# Nanobody substitutions at a helix and loops of Antigen 84

The nanobody covered a largely helical surface of Antigen 84 from Acidipropionibacterium, where small alanines lay among acidic side chains, bordered by arginine-bearing loops. All structures and outcomes here came from computation, and no affinity was measured.

Target sequence: MTSDLPITPAEIQSVRFSAGHRGDYRTGDVDAFLDALIAEVRSDRPIDQMLSDARFRMATKRDQAYPAREVDDFITGLRGRPVQATDDSSIFDAAPYTPPHHSIWSRLTGR

Starting nanobody: EVQLVESGGGLVQAGGSLRLSCVASGITLSTYISAWYRQPPGNERDWVATIINDKPYYADSVKGRFTVSRDNAKNTLYLQMNSLEPEDTATYYCWDNEADIWGQGTLVTVSS

The two are predicted to dock like this:
């Protein structure tokens, strides 16, 4: 195990990537996958199989893209860590967690 | 020409049901990853559901009420929406990883 810190929904929701280029990963593929990953974390289910099976189409010059290295580094940093379904450490947080509103168009920095 | 066309939206009373369809033409829908998003009036788009290799994932706000499915023989992605609430009012958009474009969306209005 390379880290003791649990994976939280906020960690995945808050990640931002710089603008990528042709041959990097299409933003839509990455965003749809990460949203599903958040749902699995919220359900307190293991995500290592999802991380191992992740695949993203390469962007053409007409696509918005995230740098493949940044996405791959993020995915690698999640592997082998336990999940924590809630974003705060309070044991009294019974309120439904509503994640911060994010733009479905990109996780680009400066957004 | 590649198109994704959402349909099935409309006005429905709270507690009601709707089934949204997203028909792809000019391309075959992915067997890997497709998704539904929604944009409430005056707000940013929110994630609703993703289907990966036929396994569905849902936003907490819709879990247990909405069901995403994909019928590759009909080239169609579906969203079954039950027990609708006024906060479900939004324009719903489909996305598929084989398609290059978003559709125009279909409006769902849930009245109390």
């Amino acid at each position: 195990m390379t880290s003791d810190l649990p994976i939280t929904p906020a960690e995945i929701q808050s990640v931002r990537f710089s603008a990528g280029h042709r041959g990097d990963y299409r933003t839509g593929d990455v965003d749809a996958f990460l949203d599903a990953l958040i749902a699995e974390v919220r359900s307190d289910r293991p995500i290592d199989q999802m991380l191992s099976d992740a695949r993203f189409r390469m962007a053409t010059k007409r696509d918005q893209a995230y740098p493949a290295r940044e996405v791959d580094d993020f995915i690698t940093g999640l592997r082998g860590r336990p999940v924590q379904a809630t974003d705060d450490s309070s044991i009294f947080d019974a309120a439904p967690y509503t994640p911060p509103h994010h733009s479905i168009w990109s996780r680009l920095t400066g957004r | 020409e590649v198109q994704l066309v959402e349909s099935g939206g409309g006005l429905v009373q709270a507690g009601g049901s709707l089934r949204l369809s997203c028909v792809a033409s000019g391309i075959t829908l992915s067997t890997y990853i497709s998704a539904w998003y929604r944009q409430p009036p005056g707000n940013e788009r929110d994630w609703v559901a993703t289907i990966i290799n036929d396994k569905p994932y849902y936003a907490d706000s819709v879990k247990g009420r909405f069901t995403v499915s994909r019928d590759n023989a009909k080239n169609t992605l579906y969203l079954q929406m039950n027990s609708l609430e006024p906060e479900d009012t939004a324009t719903y958009y489909c996305w598929d990883n084989e398609a290059d474009i978003w559709g125009q969306g279909t409006l769902v209005t849930v009245s109390s």

Residues were numbered sequentially along each chain rather than by an antibody scheme. Every substitution was made in the binder, and each round was compared with the baseline, the best design up to that point.

## The helical face and the Arg26 loop

Round 1 made T50V in CDR2, where the threonine hydrogen-bonded to the backbone of target Ala32 and rested against target Ala36. By the model, the variant was far less likely to bind. No reliable pose emerged. Valine has threonine's shape without its hydroxyl, so the missing hydrogen bond may have mattered in this setting.

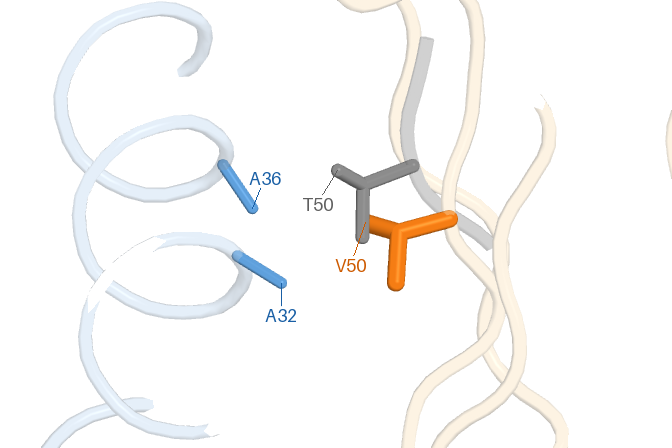
T50V beside target Ala32 and Ala36, with the old side chain in gray, the new one in orange and target residues in blue. These views use one predicted model apiece and draw its polar contacts as dashes; the discussion ignores those that don't recur across predictions.

Round 2 tested Y57R, also in CDR2, replacing a tyrosine that lay against target Ala36, Glu40 and Met50. Predicted binding became less likely, and the binder could not be placed with confidence. Although arginine could in principle pair with Glu40, a flexible, charged chain was probably a poor substitute for a ring over alanine and methionine.

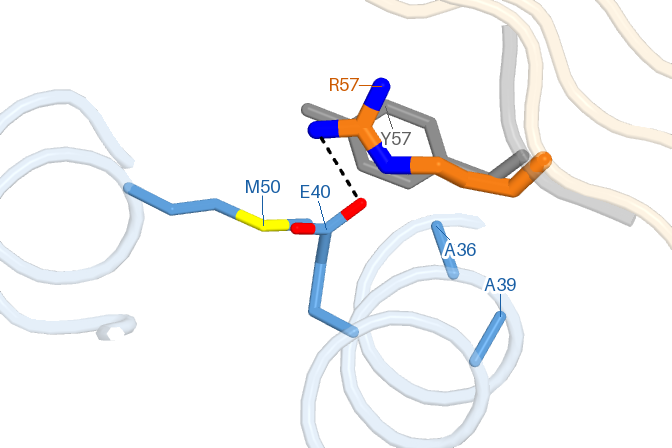
Y57R with target Ala36, Ala39, Glu40 and Met50.

In round 3, A99Y altered a CDR3 alanine whose backbone hydrogen-bonded to target Arg26. The model rated this design much less likely to bind and gave it no dependable pose. A backbone bond needs no particular side chain, but the bulky ring may have disturbed the loop that presented it.

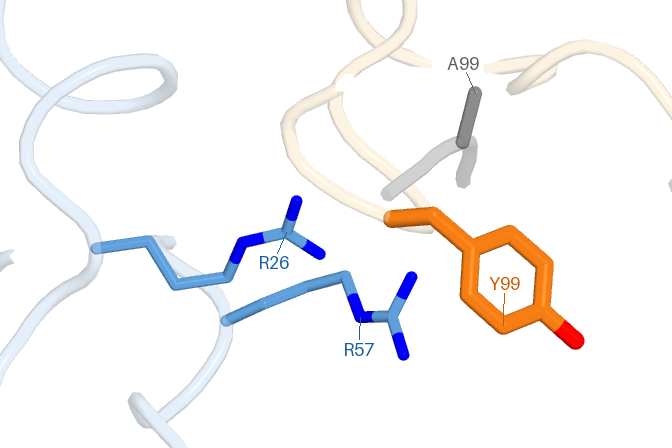
A99Y laid onto the earlier design's pose, with target Arg26 and Arg57.

Round 4 introduced Y57F, removing only the hydroxyl from the ring that covered target Ala36, Glu40 and Met50. The modelled likelihood of binding was essentially unchanged, and the baseline kept its tyrosine. Phenylalanine touched the same residues, suggesting that the ring did the work and the hydroxyl was dispensable.

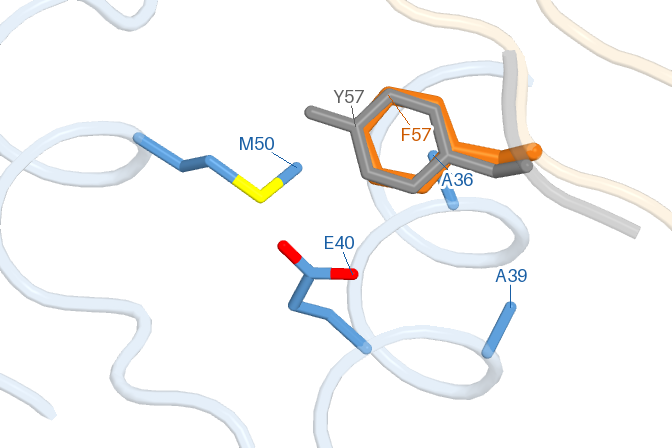
Y57F with target Ala36, Ala39, Glu40 and Met50.

Round 5 placed a larger ring on that same patch with Y57W. This variant was far less likely to bind, according to the model, and its position on the target was uncertain. Aromatic character alone was evidently insufficient, perhaps because tryptophan's fused rings were the wrong shape for the site.

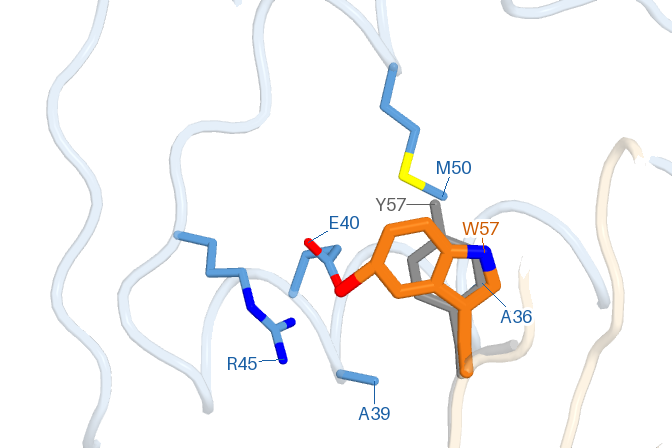
Y57W with target Ala36, Ala39, Glu40, Arg45 and Met50.

## Around target Asp29 and Met50

Round 6 moved to CDR1 with I33M, where isoleucine packed against target Ala32 and Phe33. The model judged the variant more likely to bind, and it became the baseline. Methionine retained that packing and also reached target Asp29. Its longer, unbranched chain probably followed the helix surface more closely.

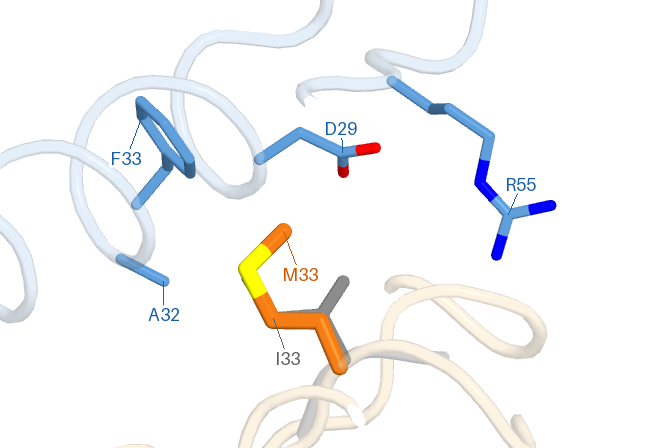
I33M with target Asp29, Ala32, Phe33 and Arg55.

Round 7 applied Y57V, exchanging the ring over target Ala36, Glu40 and Met50 for a short, branched side chain. The design was predicted to be less likely to bind. Valine still met Ala36 and Glu40 but fell short of Met50, which binder Ile52 now touched. Binder Asn53 gained a hydrogen bond to target Asp53, while binder Tyr32 lost its bond to that residue's backbone. The rearrangement apparently did not make up for the ring.

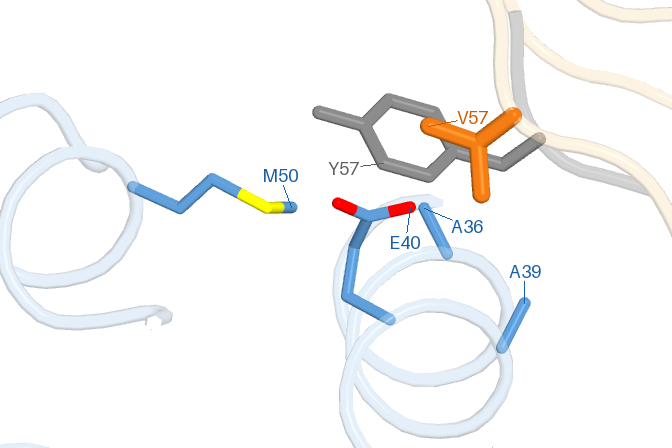
Y57V with target Ala36, Ala39, Glu40 and Met50.

In round 8, N97Q lengthened a CDR3 asparagine that hydrogen-bonded to target Asp29 and leaned on target Arg57. Binding became more likely in the model, so Gln97 joined Met33 in the baseline. Glutamine preserved those contacts, packed against Asp29 and added a hydrogen bond to the backbone of target Arg55. The extra methylene seemed to let the amide bridge helix and loop.

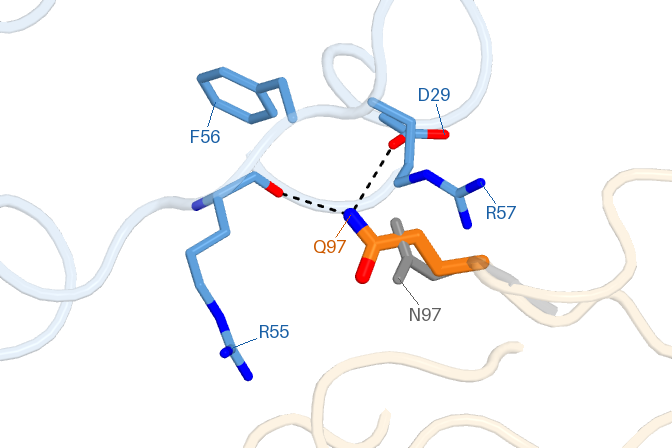
N97Q with target Asp29, Arg55, Phe56 and Arg57.

## Across the helix and its flanking loops

Round 9 combined Y32W, T50V and Y57I. Binder Tyr32, in CDR1, had lain along target Asp53, Ala54 and Arg55, hydrogen-bonding to the backbones of Asp53 and Arg55. Binder Thr50 and Tyr57 had held their usual helix contacts. The model found the combination far less likely to bind and settled on no convincing pose. T50V had already been damaging alone, but the share of each substitution could not be separated.

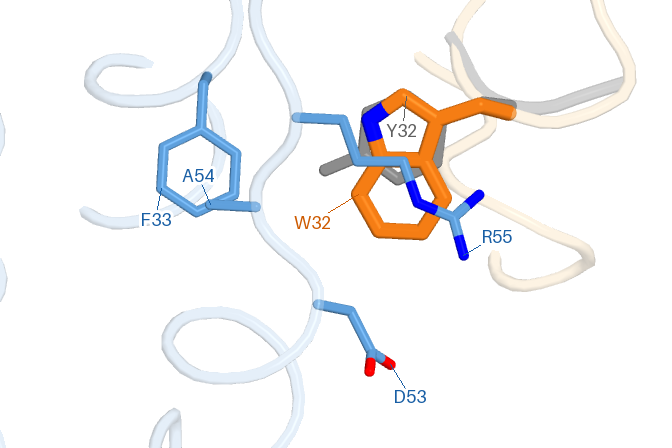
Y32W with target Phe33, Asp53, Ala54 and Arg55.

Round 10 tried Y57N, putting a small amide where tyrosine covered target Ala36, Glu40 and Met50. The predicted likelihood of binding fell sharply. Asparagine touched target Ala36, Ala39 and Glu40 but, like valine, missed Met50. Being polar as well as short, it probably suited this partly nonpolar patch poorly.

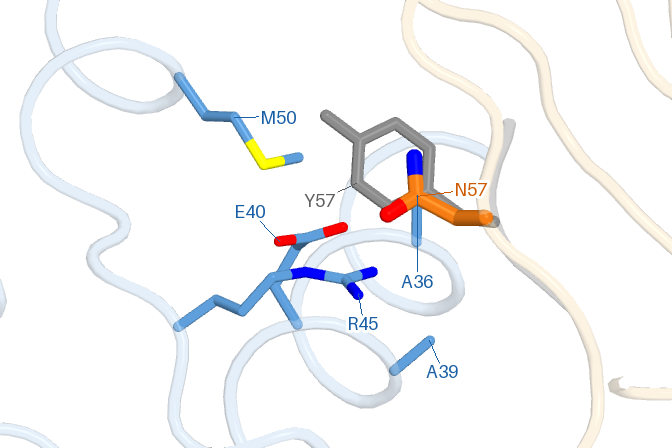
Y57N with target Ala36, Ala39, Glu40, Arg45 and Met50.

Round 11 made Q97S, shortening the residue that linked target Asp29 to the Arg55 backbone and packed on Asp29 and Arg57. By the model, this design was less likely to bind. Serine still hydrogen-bonded to Asp29, and its backbone bonded to target Arg26, but the packing and the Arg55 link disappeared. As with asparagine, limited reach was the likely shortcoming.

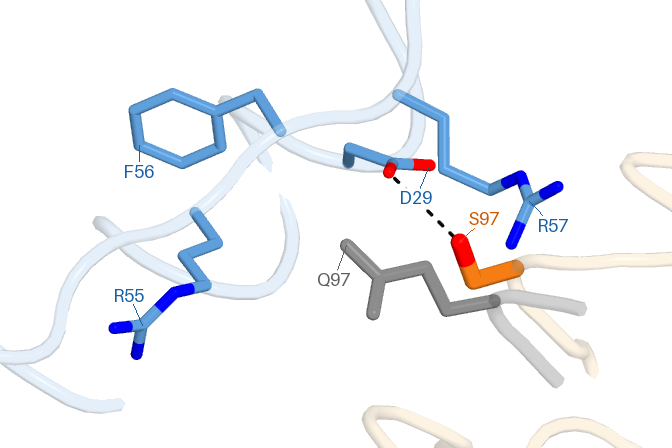
Q97S with target Asp29, Arg55, Phe56 and Arg57.

Round 12 brought together Q97S, A99E and D100N in CDR3. In the baseline, Gln97 bridged helix and loop, Ala99 had no consistent target contact, and Asp100 formed a salt bridge with target Arg26 while sitting near the like-charged target Asp63. The variant was much less likely to bind in the prediction. Ser97 made only a backbone bond to Arg26, Glu99 merely grazed that arginine, and Asn100 held no stable contact. Binder Thr50 also slipped off target Ala36. Losing the salt bridge may have compounded the cost of serine, although neither A99E nor D100N was tested alone.

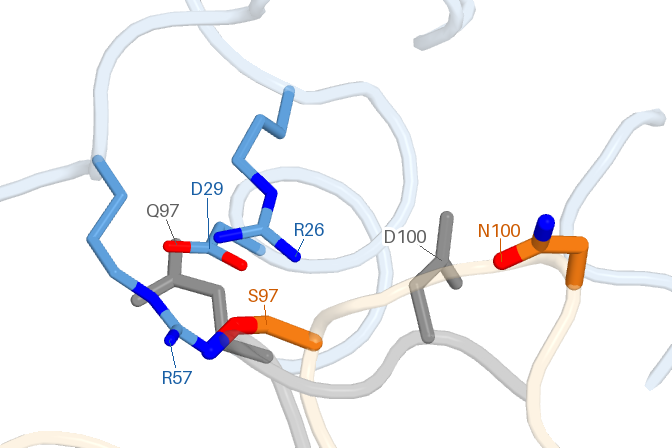
Q97S and D100N with target Arg26, Asp29 and Arg57, the old binder laid onto the new pose.

Round 13 combined Y32S, T50A and D100W. The original residues had respectively gripped the target's Asp53 to Arg55 stretch, bonded to its Ala32 backbone and paired with its Arg26. Modelled binding was far less likely, with no trustworthy pose. A ring, a hydroxyl and a charge had been removed at separate sites, so no single loss could be blamed.

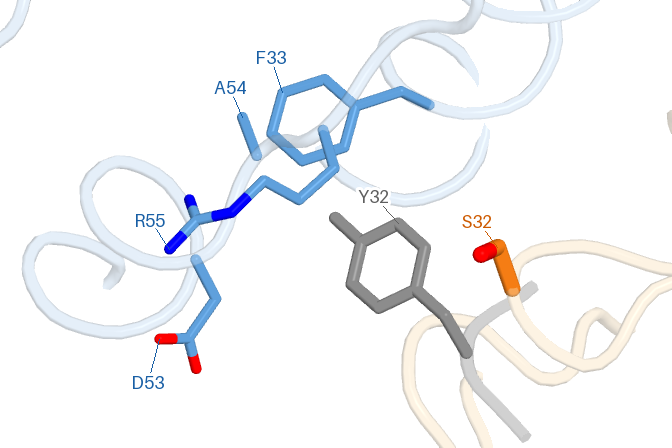
Y32S with target Phe33, Asp53, Ala54 and Arg55.

## The patch around target Ala32 and Ala36

Round 14 tested T50I, again replacing the threonine that bonded to the target Ala32 backbone and touched Ala36. The model considered the variant far less likely to bind. Isoleucine packed on Ala32 alone, and binder Met33 lost its own contact with that alanine. In this context, the larger side chain appeared to give up the hydrogen bond while unsettling nearby packing.

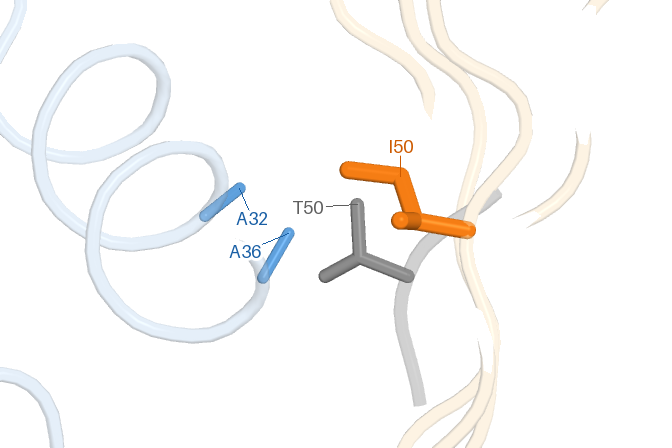
T50I with target Ala32 and Ala36.

Round 15 made T50I together with Y57F and E98N. Binder Thr50 had contacted target Ala32 and Ala36, Tyr57 had covered target Ala36, Glu40 and Met50, and Glu98 in CDR3 had formed a salt bridge with target Arg57. This design was more likely to bind, by the model, and all three substitutions entered the baseline.

Ile50 now packed on both alanines, Phe57 added target Ala39 to the tyrosine's contacts, and Asn98 bonded to Arg57 through its backbone. Binder Tyr32 lost its bond to the target Asp53 backbone, and binder Trp47 left target Ala36 and Ala39. Singly, T50I had been harmful and Y57F neutral on an earlier baseline, while E98N was never isolated. The binder may have settled differently on the helix, accommodating isoleucine, but the gain could be credited only to the combination.

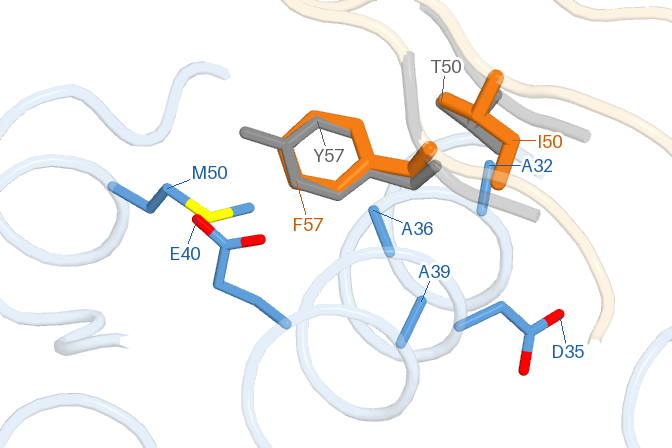
Y57F and T50I with target Ala32, Asp35, Ala36, Ala39, Glu40 and Met50.

Round 16 introduced F57W, Y58L and W95Y. Binder Phe57 had spanned target Ala36, Ala39, Glu40 and Met50, its neighbor Tyr58 had only brushed Ala39, and Trp95 in CDR3 had packed on target Asp29 and Ala32. The prediction was for a design far less likely to bind. Trp57 kept the packing and hydrogen-bonded to Glu40, while Leu58 made no lasting contact. Tyr95 shifted to target Gly28 and bonded to the side chain and backbone of Asp29, and binder Tyr32 regained its bond to target Asp53. These contacts did not explain so large a drop, though tryptophan at position 57 had also fared badly alone.

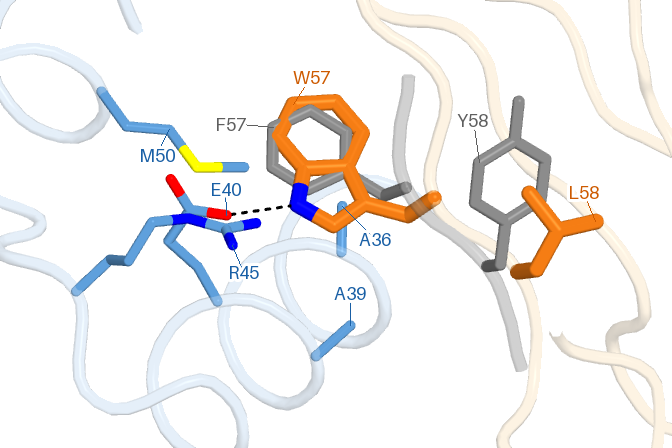
F57W and Y58L with target Ala36, Ala39, Glu40, Arg45 and Met50.

Round 17 applied I50M to the isoleucine packed on target Ala32 and Ala36. Binding became much less likely, as modelled. Methionine touched only Ala32, and binder Met33 lost that alanine, although binder Tyr32 recovered its bond to the target Asp53 backbone. The pattern echoed round 14, suggesting that position 50 needed to meet Ala36 without displacing Met33.

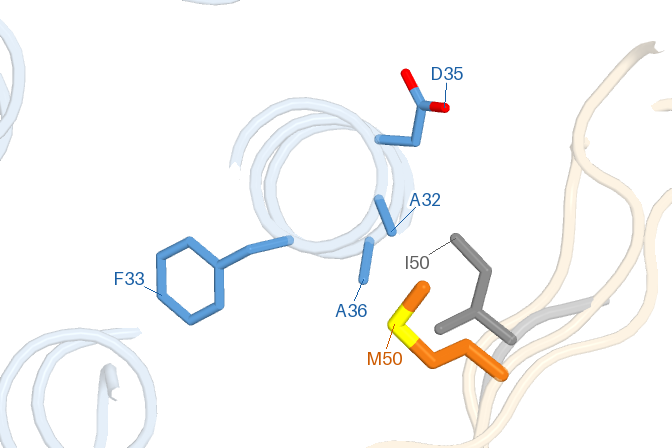
I50M with target Ala32, Phe33, Asp35 and Ala36.

## The interface as a whole

The best design came from round 15 and carried I33M, T50I, Y57F, N97Q and E98N. By the model, it was far more likely to bind than the starting nanobody, and its interface was predicted with confidence.

Final sequence: EVQLVESGGGLVQAGGSLRLSCVASGITLSTYMSAWYRQPPGNERDWVAIIINDKPFYADSVKGRFTVSRDNAKNTLYLQMNSLEPEDTATYYCWDQNADIWGQGTLVTVSS

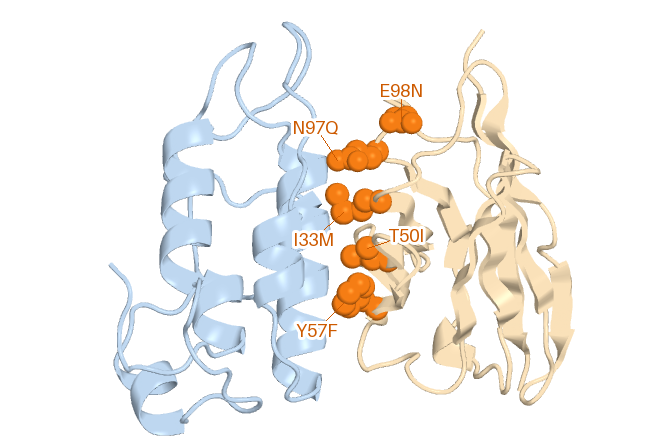
The final complex, with the target in pale blue, the binder in pale orange and side chains differing from the start as orange spheres.

The predictions favored closely fitted, nonpolar cover for the target helix. Binder position 33 preferred methionine, reaching target Asp29, Ala32 and Phe33, with binder Trp95 also packing on Asp29 and Ala32. Position 57 preferred phenylalanine or tyrosine, spanning target Ala36 to Met50. Position 50 needed to contact both Ala32 and Ala36, which threonine did, and which isoleucine did only alongside Phe57 and Asn98.

At the loops, the predictions favored glutamine at position 97, long enough to join target Asp29 to the Arg55 backbone. The best design also kept binder Tyr32 against target Ala54 and Arg55, and salt bridges from binder Lys55, Asp60 and Asp100 to target Glu40, Arg42 and Arg26, respectively, though none was tested alone. The model disfavored small, charged or oversized side chains at position 57, serine at 97, tyrosine at 99, and changes at 50 made without accompanying substitutions.